Scientist: The surface in question, on a DksA C4-type domain-containing protein from Microbacteriaceae, spans a helix, neighboring strands and loops bearing aromatic side chains.

The target sequence is: MTEDAPPGLRRIIARIEPGWPELIDVSSGWYPLLDRLDRKLAAIAPGYVVQQVKSKFGSLSFYARASEDVYDYNQEFSEAILAAEWESTTTCEECGAPARTYTIRMWVWALCASHARAKAEEAAE

The starting design, a 67-residue minibinder with two helices, is: DEEDEEEMARMIQMMIIMSKMIQKEFQKLLQKLKASGEDEETIKKLRKKVVEKLKGIQMLLYKAFFD

Predicted structure:
């Protein structure tokens, strides 16, 4: 899995601290967004560490710190993460195209119109 | 109706992301407390409690939307 992942994902997975799941729990449509975020975060804080990356309520949840020191607050680092999380809410989880928020099968998704239609058709079966 | 449900989902999504903003601002306060010489163990306990409460709020928002 990790050997077939885009380089940006591999870089993020390599930063996951011991004791956390070594996976990125999002659909592939957000991989380019994550690649851009990793590059920005690495430029701000080369030693940044990751705890968890997942989809939650139609948005990216990216849990990371600028360093191993939990008291080390870095505003630029934090703002970059929040900006990416906001961007994910309008980025299709499946393909990366511009997206809206949908509620399908008691779950919230960020999807483009075509993937939202496909997801809704699956739910109707 | 479906548009109202999507608007509410978007509002809850915004509230979840804003909760993370509040956690980040609180981290900034903790850094200032450490710099002023406050006891490190006290700061760690406070951070843990606040983070846990904010994550609990996210869970309550999730449950309220799907109940």
């Amino acid at each position: 899995m990790t050997e077939d992942a885009p380089p940006g994902l591999r870089r993020i997975i390599a930063r996951i601290e011991p004791g956390w799941p070594e996976l990125i729990d999002v659909s592939s449509g957000w991989y380019p967004l994550l690649d851009r975020l990793d590059r920005k975060l690495a430029a701000i804080a080369p030693g940044y560490v990751v705890q968890q990356v997942k989809s939650k309520f139609g948005s990216l949840s990216f849990y990371a710190r600028a360093s191993e020191d939990v008291y080390d607050y870095n505003q630029e680092f934090s703002e970059a993460i929040l900006a990416a999380e906001w961007e994910s809410t309008t980025t299709c989880e499946e393909c990366g195209a511009p997206a809206r928020t949908y509620t399908i099968r008691m779950w919230v998704w960020a999807l483009c119109a075509s993937h939202a239609r496909a997801k809704a058709e699956e739910a109707a079966e | 109706d479906e548009e109202d449900e999507e608007e509410m989902a978007r509002m809850i999504q915004m509230m979840i992301i804003m909760s993370k903003m509040i956690q980040k601002e609180f981290q900034k306060l903790l850094q200032k407390l450490k710099a002023s010489g406050e006891d490190e163990e006290t700061i760690k306990k406070l951070r843990k409690k606040v983070v846990e409460k904010l994550k609990g709020i996210q869970m309550l928002l999730y449950k309220a939307f799907f109940d």

Colleague: The structures and binding effects are all computed, so experiments could tell a different story. Each step mutates the reference, the best binder so far, and is compared with it.

Scientist: Is Ile12Leu+Gln27Val+Gln31Asn enhancing, neutral or detrimental?

Colleague: Detrimental, by prediction. These first-helix mutations rebranch one hydrophobic side chain and shorten two glutamines. Neither this variant nor the start has a reliable placement on the target, so contacts cannot explain the difference.

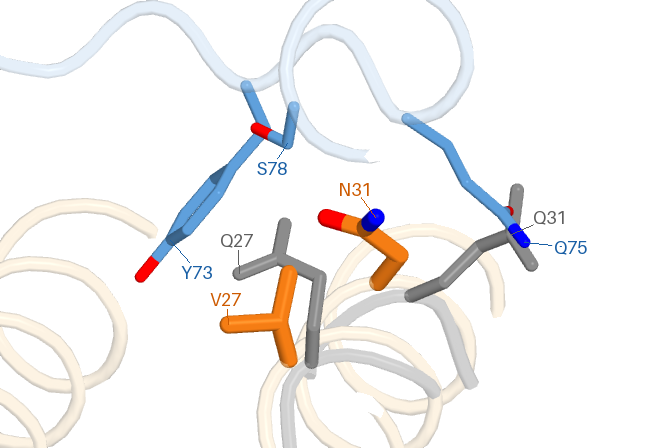
Gln31Asn and Gln27Val are overlaid near target Tyr73, Gln75 and Ser78, with old side chains gray, new ones orange and target residues blue. The close-ups each come from a single predicted structure, whose polar contacts are dashed; the text follows the consensus of the predictions, so the two can differ.

Scientist: Can I order Lys20Ile+Arg47Thr+Tyr62Glu without worrying about losing binding?

Colleague: No, predicted binding drops. Each helix loses a positive charge, and the second trades an aromatic ring for an acid. The binding geometry remains uncertain.

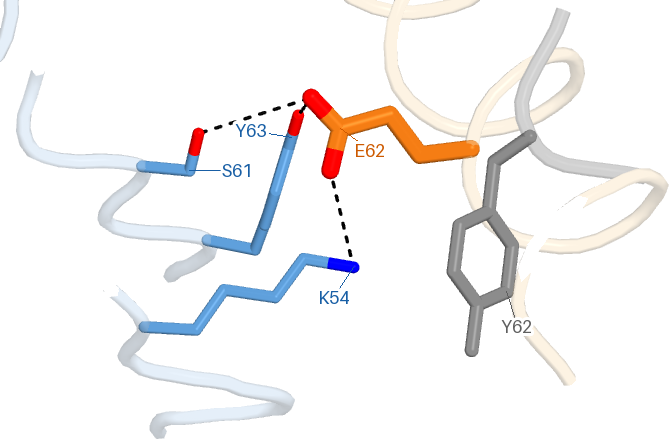
Tyr62Glu is overlaid near target Lys54, Ser61 and Tyr63.

Scientist: Does Gln27Met retain, exceed or fall short of the reference's binding?

Colleague: It is predicted to fall short. Replacing this first-helix amide with a flexible, nonpolar side chain does not by itself settle the binder into place.

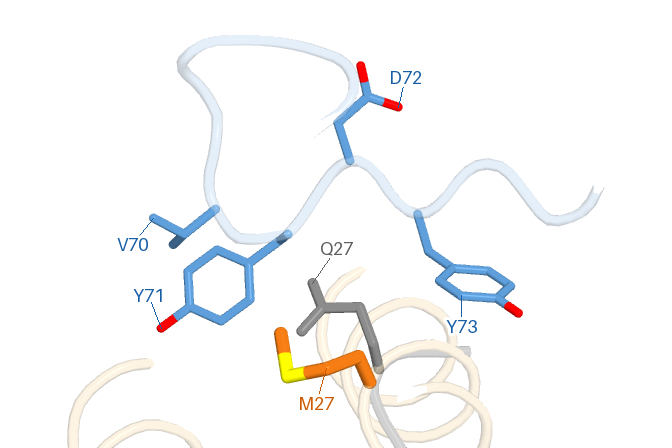
Gln27Met appears with target Val70, Tyr71, Asp72 and Tyr73.

Scientist: How would you classify Ile17Val?

Colleague: Detrimental to modelled affinity. This first-helix side chain loses one carbon, but there are no dependable contacts to show why that matters.

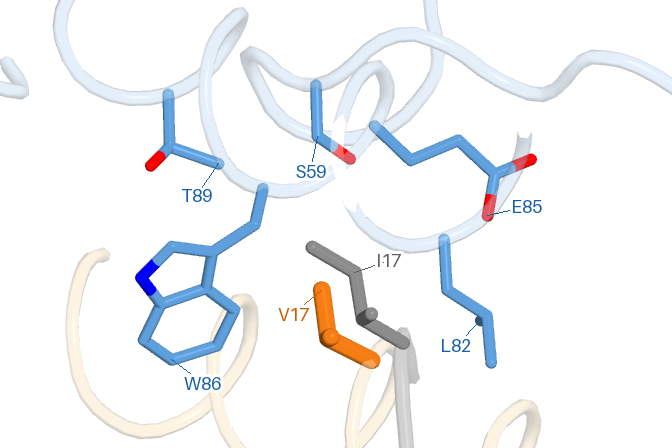
Ile17Val appears with target Leu82, Glu85 and Trp86.

Scientist: Could I make Ala9Gly and keep binding?

Colleague: No, binding is expected to weaken. Glycine may loosen the first helix, though that is an inference from general chemistry, as the docking is unresolved.

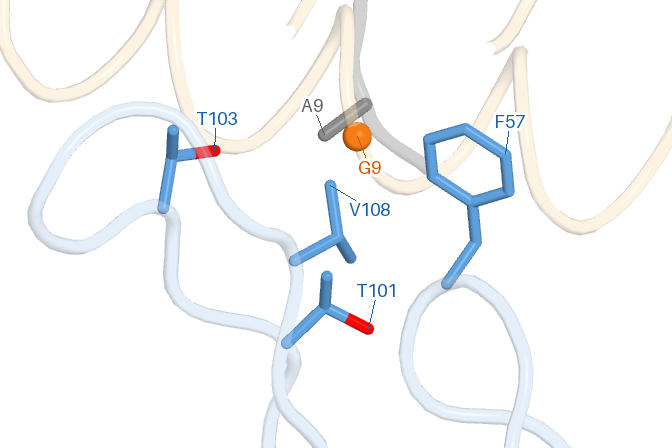
Ala9Gly is shown with target Phe57, Thr101, Thr103 and Val108.

Scientist: How does Ile16Leu compare with the reference?

Colleague: It falls short in predicted binding. The mutation only moves a branch on a first-helix side chain, and without a trustworthy complex the cause is unclear.

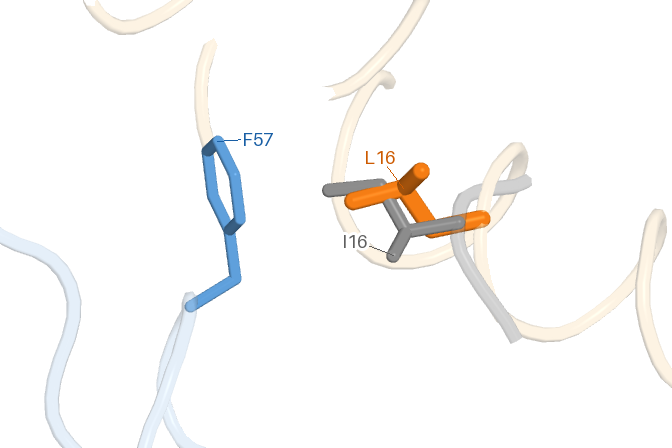
Ile16Leu is shown beside target Phe57.

Scientist: What is the effect of Ile43Tyr+Met59Glu+Phe66Ala?

Colleague: The computed effect is detrimental. Three hydrophobic residues on the second helix become a phenol, an acid and a small alanine. Again no convincing arrangement emerges, and the start remains the reference.

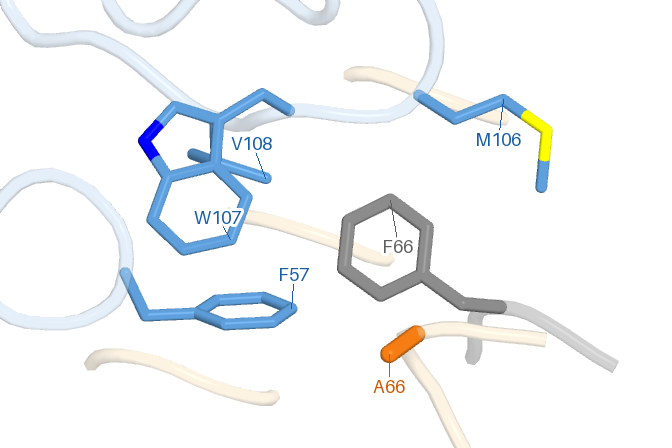
Phe66Ala appears with target Phe57, Met106, Trp107 and Val108.

Scientist: Can I order Glu2Gln+Lys24Asn+Gln27Met without sacrificing binding?

Colleague: Yes, predicted binding improves greatly, and this becomes the reference. The first helix now has a well-defined place. Binder Gln2 hydrogen-bonds to the backbone of target Thr103, Asn24 rests against target Tyr73 and Ser78, and Met27 lies against target Tyr71 and Tyr73.

Methionine suits aromatic surfaces, yet Gln27Met alone fares worse. The gain therefore seems to need at least one of the two swaps from a charge to a neutral amide, though this step cannot say which.

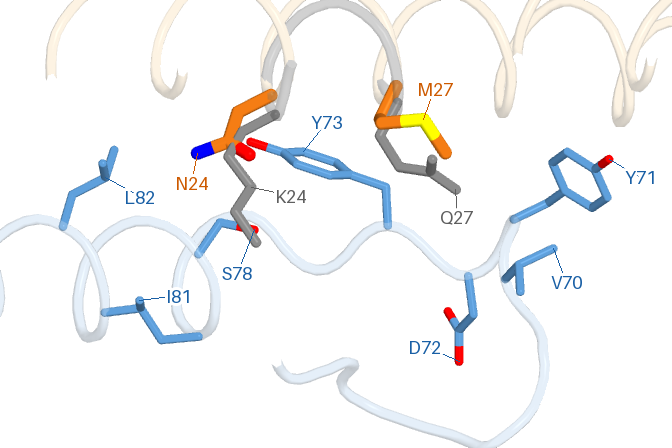
Lys24Asn and Gln27Met are shown with target Tyr71, Tyr73, Ser78 and Leu82.

Scientist: Does Lys28Glu+Ile43Leu+Phe66Ala match, beat or trail that reference?

Colleague: It trails in predicted binding. Binder positions 28 and 43 still meet target Tyr73 and Tyr71, respectively. But where binder Phe66 nestles against target Phe57 and Met106, alanine only grazes Met106. Elsewhere, binder Lys20 gains target Tyr63, while binder Gln13 loses its packing with target Thr89. Losing the ring's hydrophobic cover is a plausible cause, though it is not isolated.

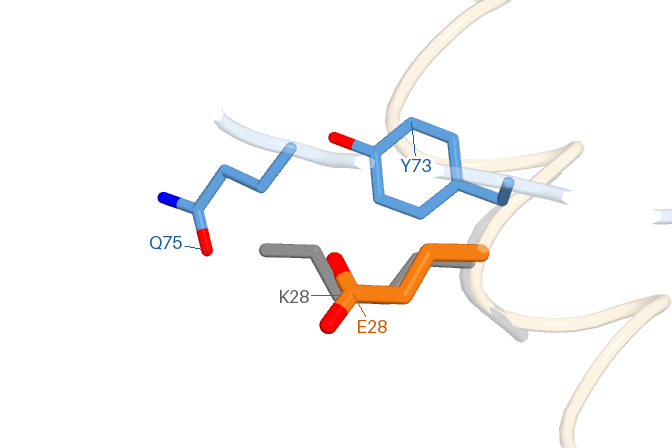
Lys28Glu appears with target Tyr73 and Gln75.

Scientist: Is Lys28Gln+Lys44Pro+Phe66Gln helpful, neutral or harmful?

Colleague: Very harmful, as modelled, and the binder no longer docks reliably. In the reference, Lys28 contacts target Tyr73, Lys44 brushes target Tyr71, and Phe66 covers target Phe57 and Met106. Proline may disrupt the second helix, and polar glutamine is probably a poor substitute for phenylalanine on that nonpolar patch.

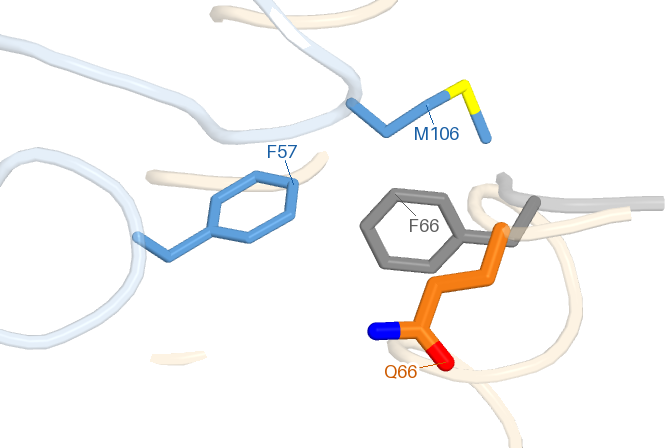
Phe66Gln is overlaid near target Phe57 and Met106.

Scientist: Could I introduce Ile43Phe alone without losing affinity?

Colleague: No, predicted affinity falls sharply. Binder Ile43 sits against target Tyr71, whereas the variant has no credible placement. Leucine keeps that contact in the earlier combination, which suggests that a rigid aromatic ring is too bulky or awkwardly shaped for this spot.

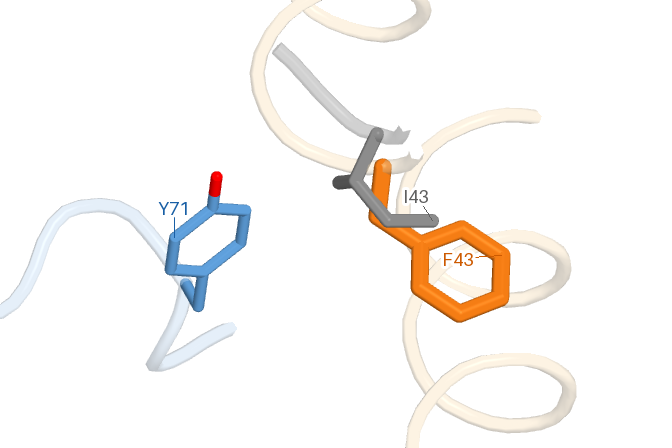
Ile43Phe is shown beside target Tyr71.

Scientist: Where does Arg47Lys stand against the reference?

Colleague: Below it in computed binding. Binder Arg47, on the second helix, leans on target Tyr71. Lysine instead hydrogen-bonds to the backbone of target Val70, while binder Lys44 settles against that tyrosine. Since the charge is unchanged, arginine's flat guanidinium group may be the better partner for this loop.

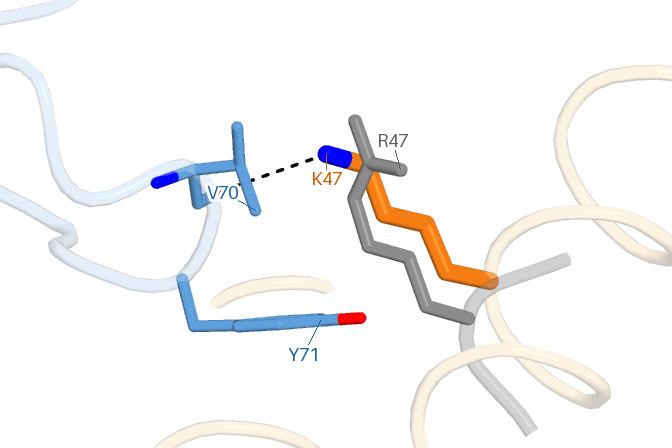
Arg47Lys appears with target Val70 and Tyr71.

Scientist: How would you class Arg10Ala?

Colleague: As detrimental to predicted affinity. Binder Arg10, on the first helix, lies near the similarly charged target Arg100. Alanine removes that pairing but hardly reaches target Thr101. Binder Ile16 gains contact with target Phe57 as binder Ala9 loses it, and binder Lys20 gains a hydrogen bond to the backbone of target Phe62. These shifts do not clearly explain the decline, but removing an apparent repulsion evidently guarantees nothing.

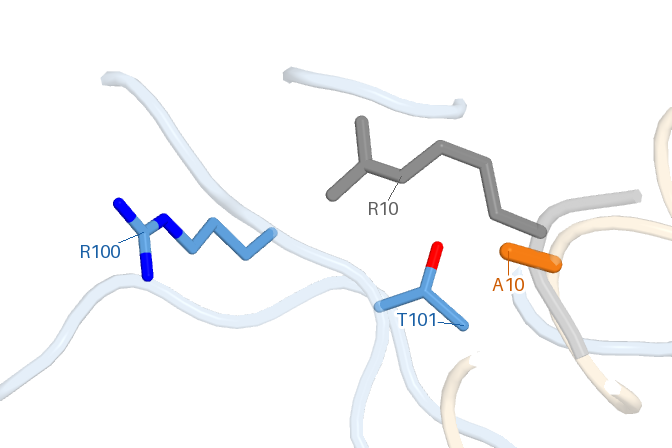
Arg10Ala is shown with target Arg100 and Thr101.

Scientist: Can I order Met21Ile+Gln31Leu+Phe66Ile and count on keeping binding?

Colleague: No, a large loss is predicted, with no settled docking. In the reference, Met21 touches target Leu82, Gln31 lies against target Tyr73 and hydrogen-bonds to its backbone, and Phe66 meets target Phe57 and Met106. Leucine's side chain cannot form that bond, and the isoleucines have less reach than the residues they replace. Any of these could contribute.

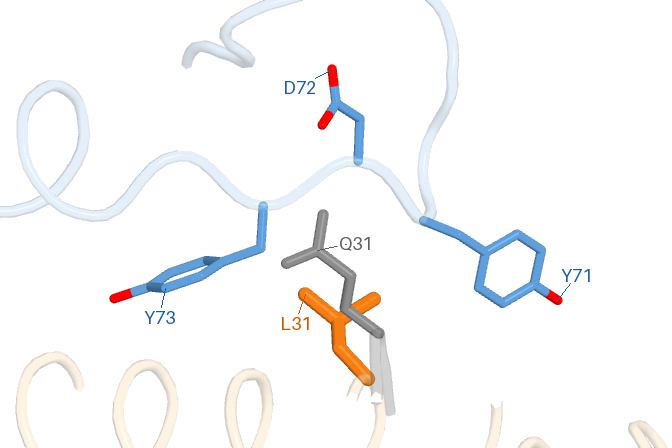
Gln31Leu appears with target Tyr71, Asp72 and Tyr73.

Scientist: Does Glu6Asp+Lys28Ala+Gln31Asn retain, exceed or fall short of the reference's binding?

Colleague: It exceeds it in the predictions and becomes the reference. All three first-helix side chains shorten. Binder Asp6 keeps target Tyr102 and exchanges packing against target Thr101 for a hydrogen bond to the Thr103 backbone. Binder position 28 shifts from target Tyr73 to Gln75, while Asn31 loses glutamine's hydrogen bond and only skims target Tyr73.

Elsewhere, binder Lys20 and Lys44 gain packing with target Leu82 and Tyr71, respectively, while binder Ala9 and Met27 lose it with target Phe57 and Tyr71. Binder Asn24 trades packing against target Tyr73 for a hydrogen bond through its own backbone. Shorter side chains may let the helix seat better, but no single mutation can take the credit.

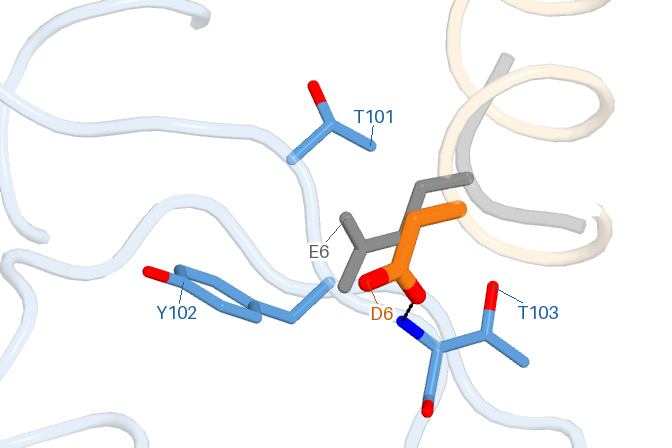
Glu6Asp is shown with target Thr101, Tyr102 and Thr103.

Scientist: Is Arg10Glu+Asn24Phe+Phe66Tyr enhancing, neutral or detrimental?

Colleague: Strongly detrimental, by prediction, despite added contacts. Binder Phe24 keeps the backbone bond to target Tyr73 and adds target Ser78 and Leu82. Binder Tyr66 retains the ring's partners and hydrogen-bonds to the backbone of target Met106, and binder Met18 reaches target Trp86.

Against that, binder Glu10 still touches target Thr101 but loses the hydrogen bond that Arg10 makes to target Thr89 in this reference, and binder Lys20 leaves target Leu82. Those losses may matter, but the contacts do not explain so large a drop.

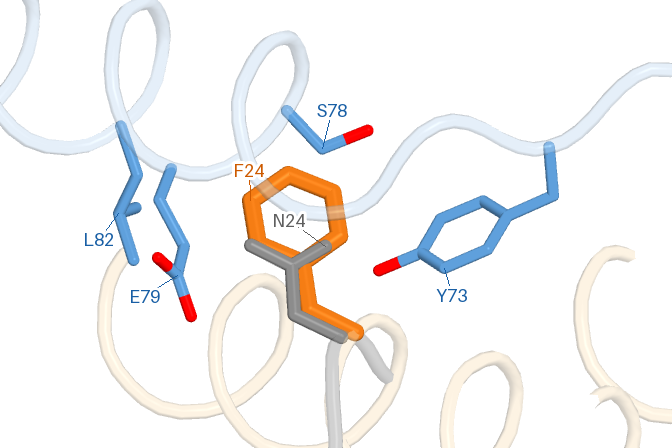
Asn24Phe appears with target Tyr73, Ser78, Glu79 and Leu82.

Scientist: Could I order Ile17Leu without giving up binding?

Colleague: Yes, binding is expected to improve, and the mutation joins the reference. Binder Ile17 rests on target Trp86, while leucine touches both that ring and target Glu85. Branching farther from the backbone probably fits the target helix better, and leucine also favors helical structure. That agrees with the poorer result for valine, although that comes from the starting background.

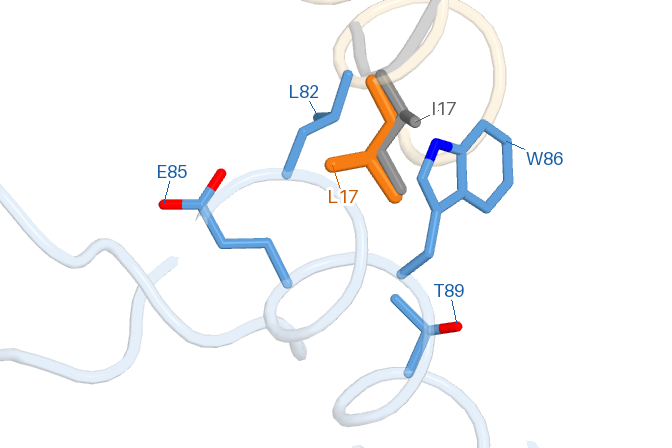
Ile17Leu is shown with target Leu82, Glu85, Trp86 and Thr89.

Scientist: How does Ile12Pro+Lys20Gln+Phe65Met compare with the reference?

Colleague: It falls far short in modelled binding, and its placement becomes uncertain. In the reference, Ile12 contacts target Phe57, Lys20 lies along target Leu82 and forms a salt bridge with target Glu85, and Phe65 meets target Phe57, Thr103 and Val108. Proline may kink the first helix, glutamine cannot form the salt bridge, and methionine removes a ring from the second helix. Their effects cannot be separated.

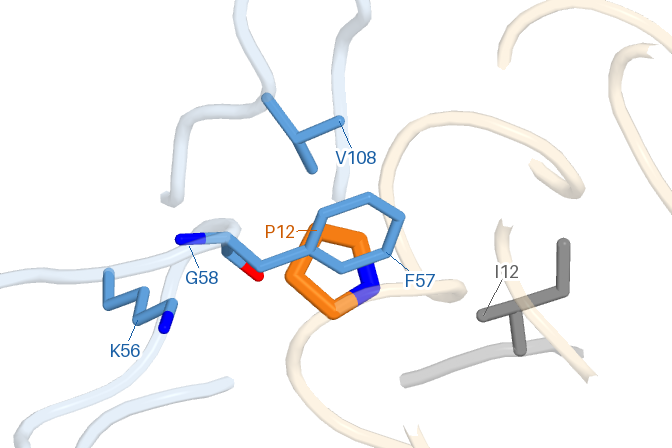
Ile12Pro is overlaid near target Lys56, Phe57, Gly58 and Val108.

Scientist: Which design is best overall?

Colleague: The one carrying Glu2Gln+Glu6Asp+Ile17Leu+Lys24Asn+Gln27Met+Lys28Ala+Gln31Asn, which has a confidently modelled interface and is predicted to bind far better than the start.

Its sequence is: DQEDEDEMARMIQMMILMSKMIQNEFMALLNKLKASGEDEETIKKLRKKVVEKLKGIQMLLYKAFFD

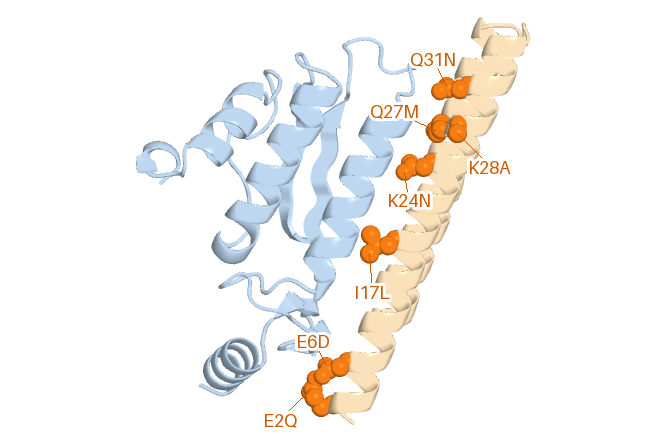
The whole final complex shows the target in pale blue and the binder in pale orange, with side chains that differ from the start as orange spheres.

Scientist: What does this target want from a binder?

Colleague: The predictions favor hydrophobic cover for target Phe57, supplied by binder Ile12 and the rings of Tyr62, Phe65 and Phe66. Nearby, they favor polar groups that reach the target's backbone: binder Gln2 and Asp6 at target Thr103, and binder Gln13 at target Phe57 and Gly58.

Along the target helix, they favor nonpolar side chains, with binder Met14, Leu17 and Met18 around target Trp86 and binder Met21 on target Leu82, plus the positive binder Lys20 opposite target Glu85. Target Tyr73 takes binder Asn24, Met27 and Asn31, which hydrogen-bonds to its backbone in this design. The small binder Ala28 sits against target Gln75, and binder Lys44 and Arg47 meet target Tyr71.

Single mutations give the clearest guidance, favoring leucine over isoleucine at binder position 17, arginine over alanine at 10 and over lysine at 47, and isoleucine over phenylalanine at 43. Combined mutations argue, less directly, against prolines in either helix and against replacing binder Phe66. Extra contacts alone do not ensure better predicted binding.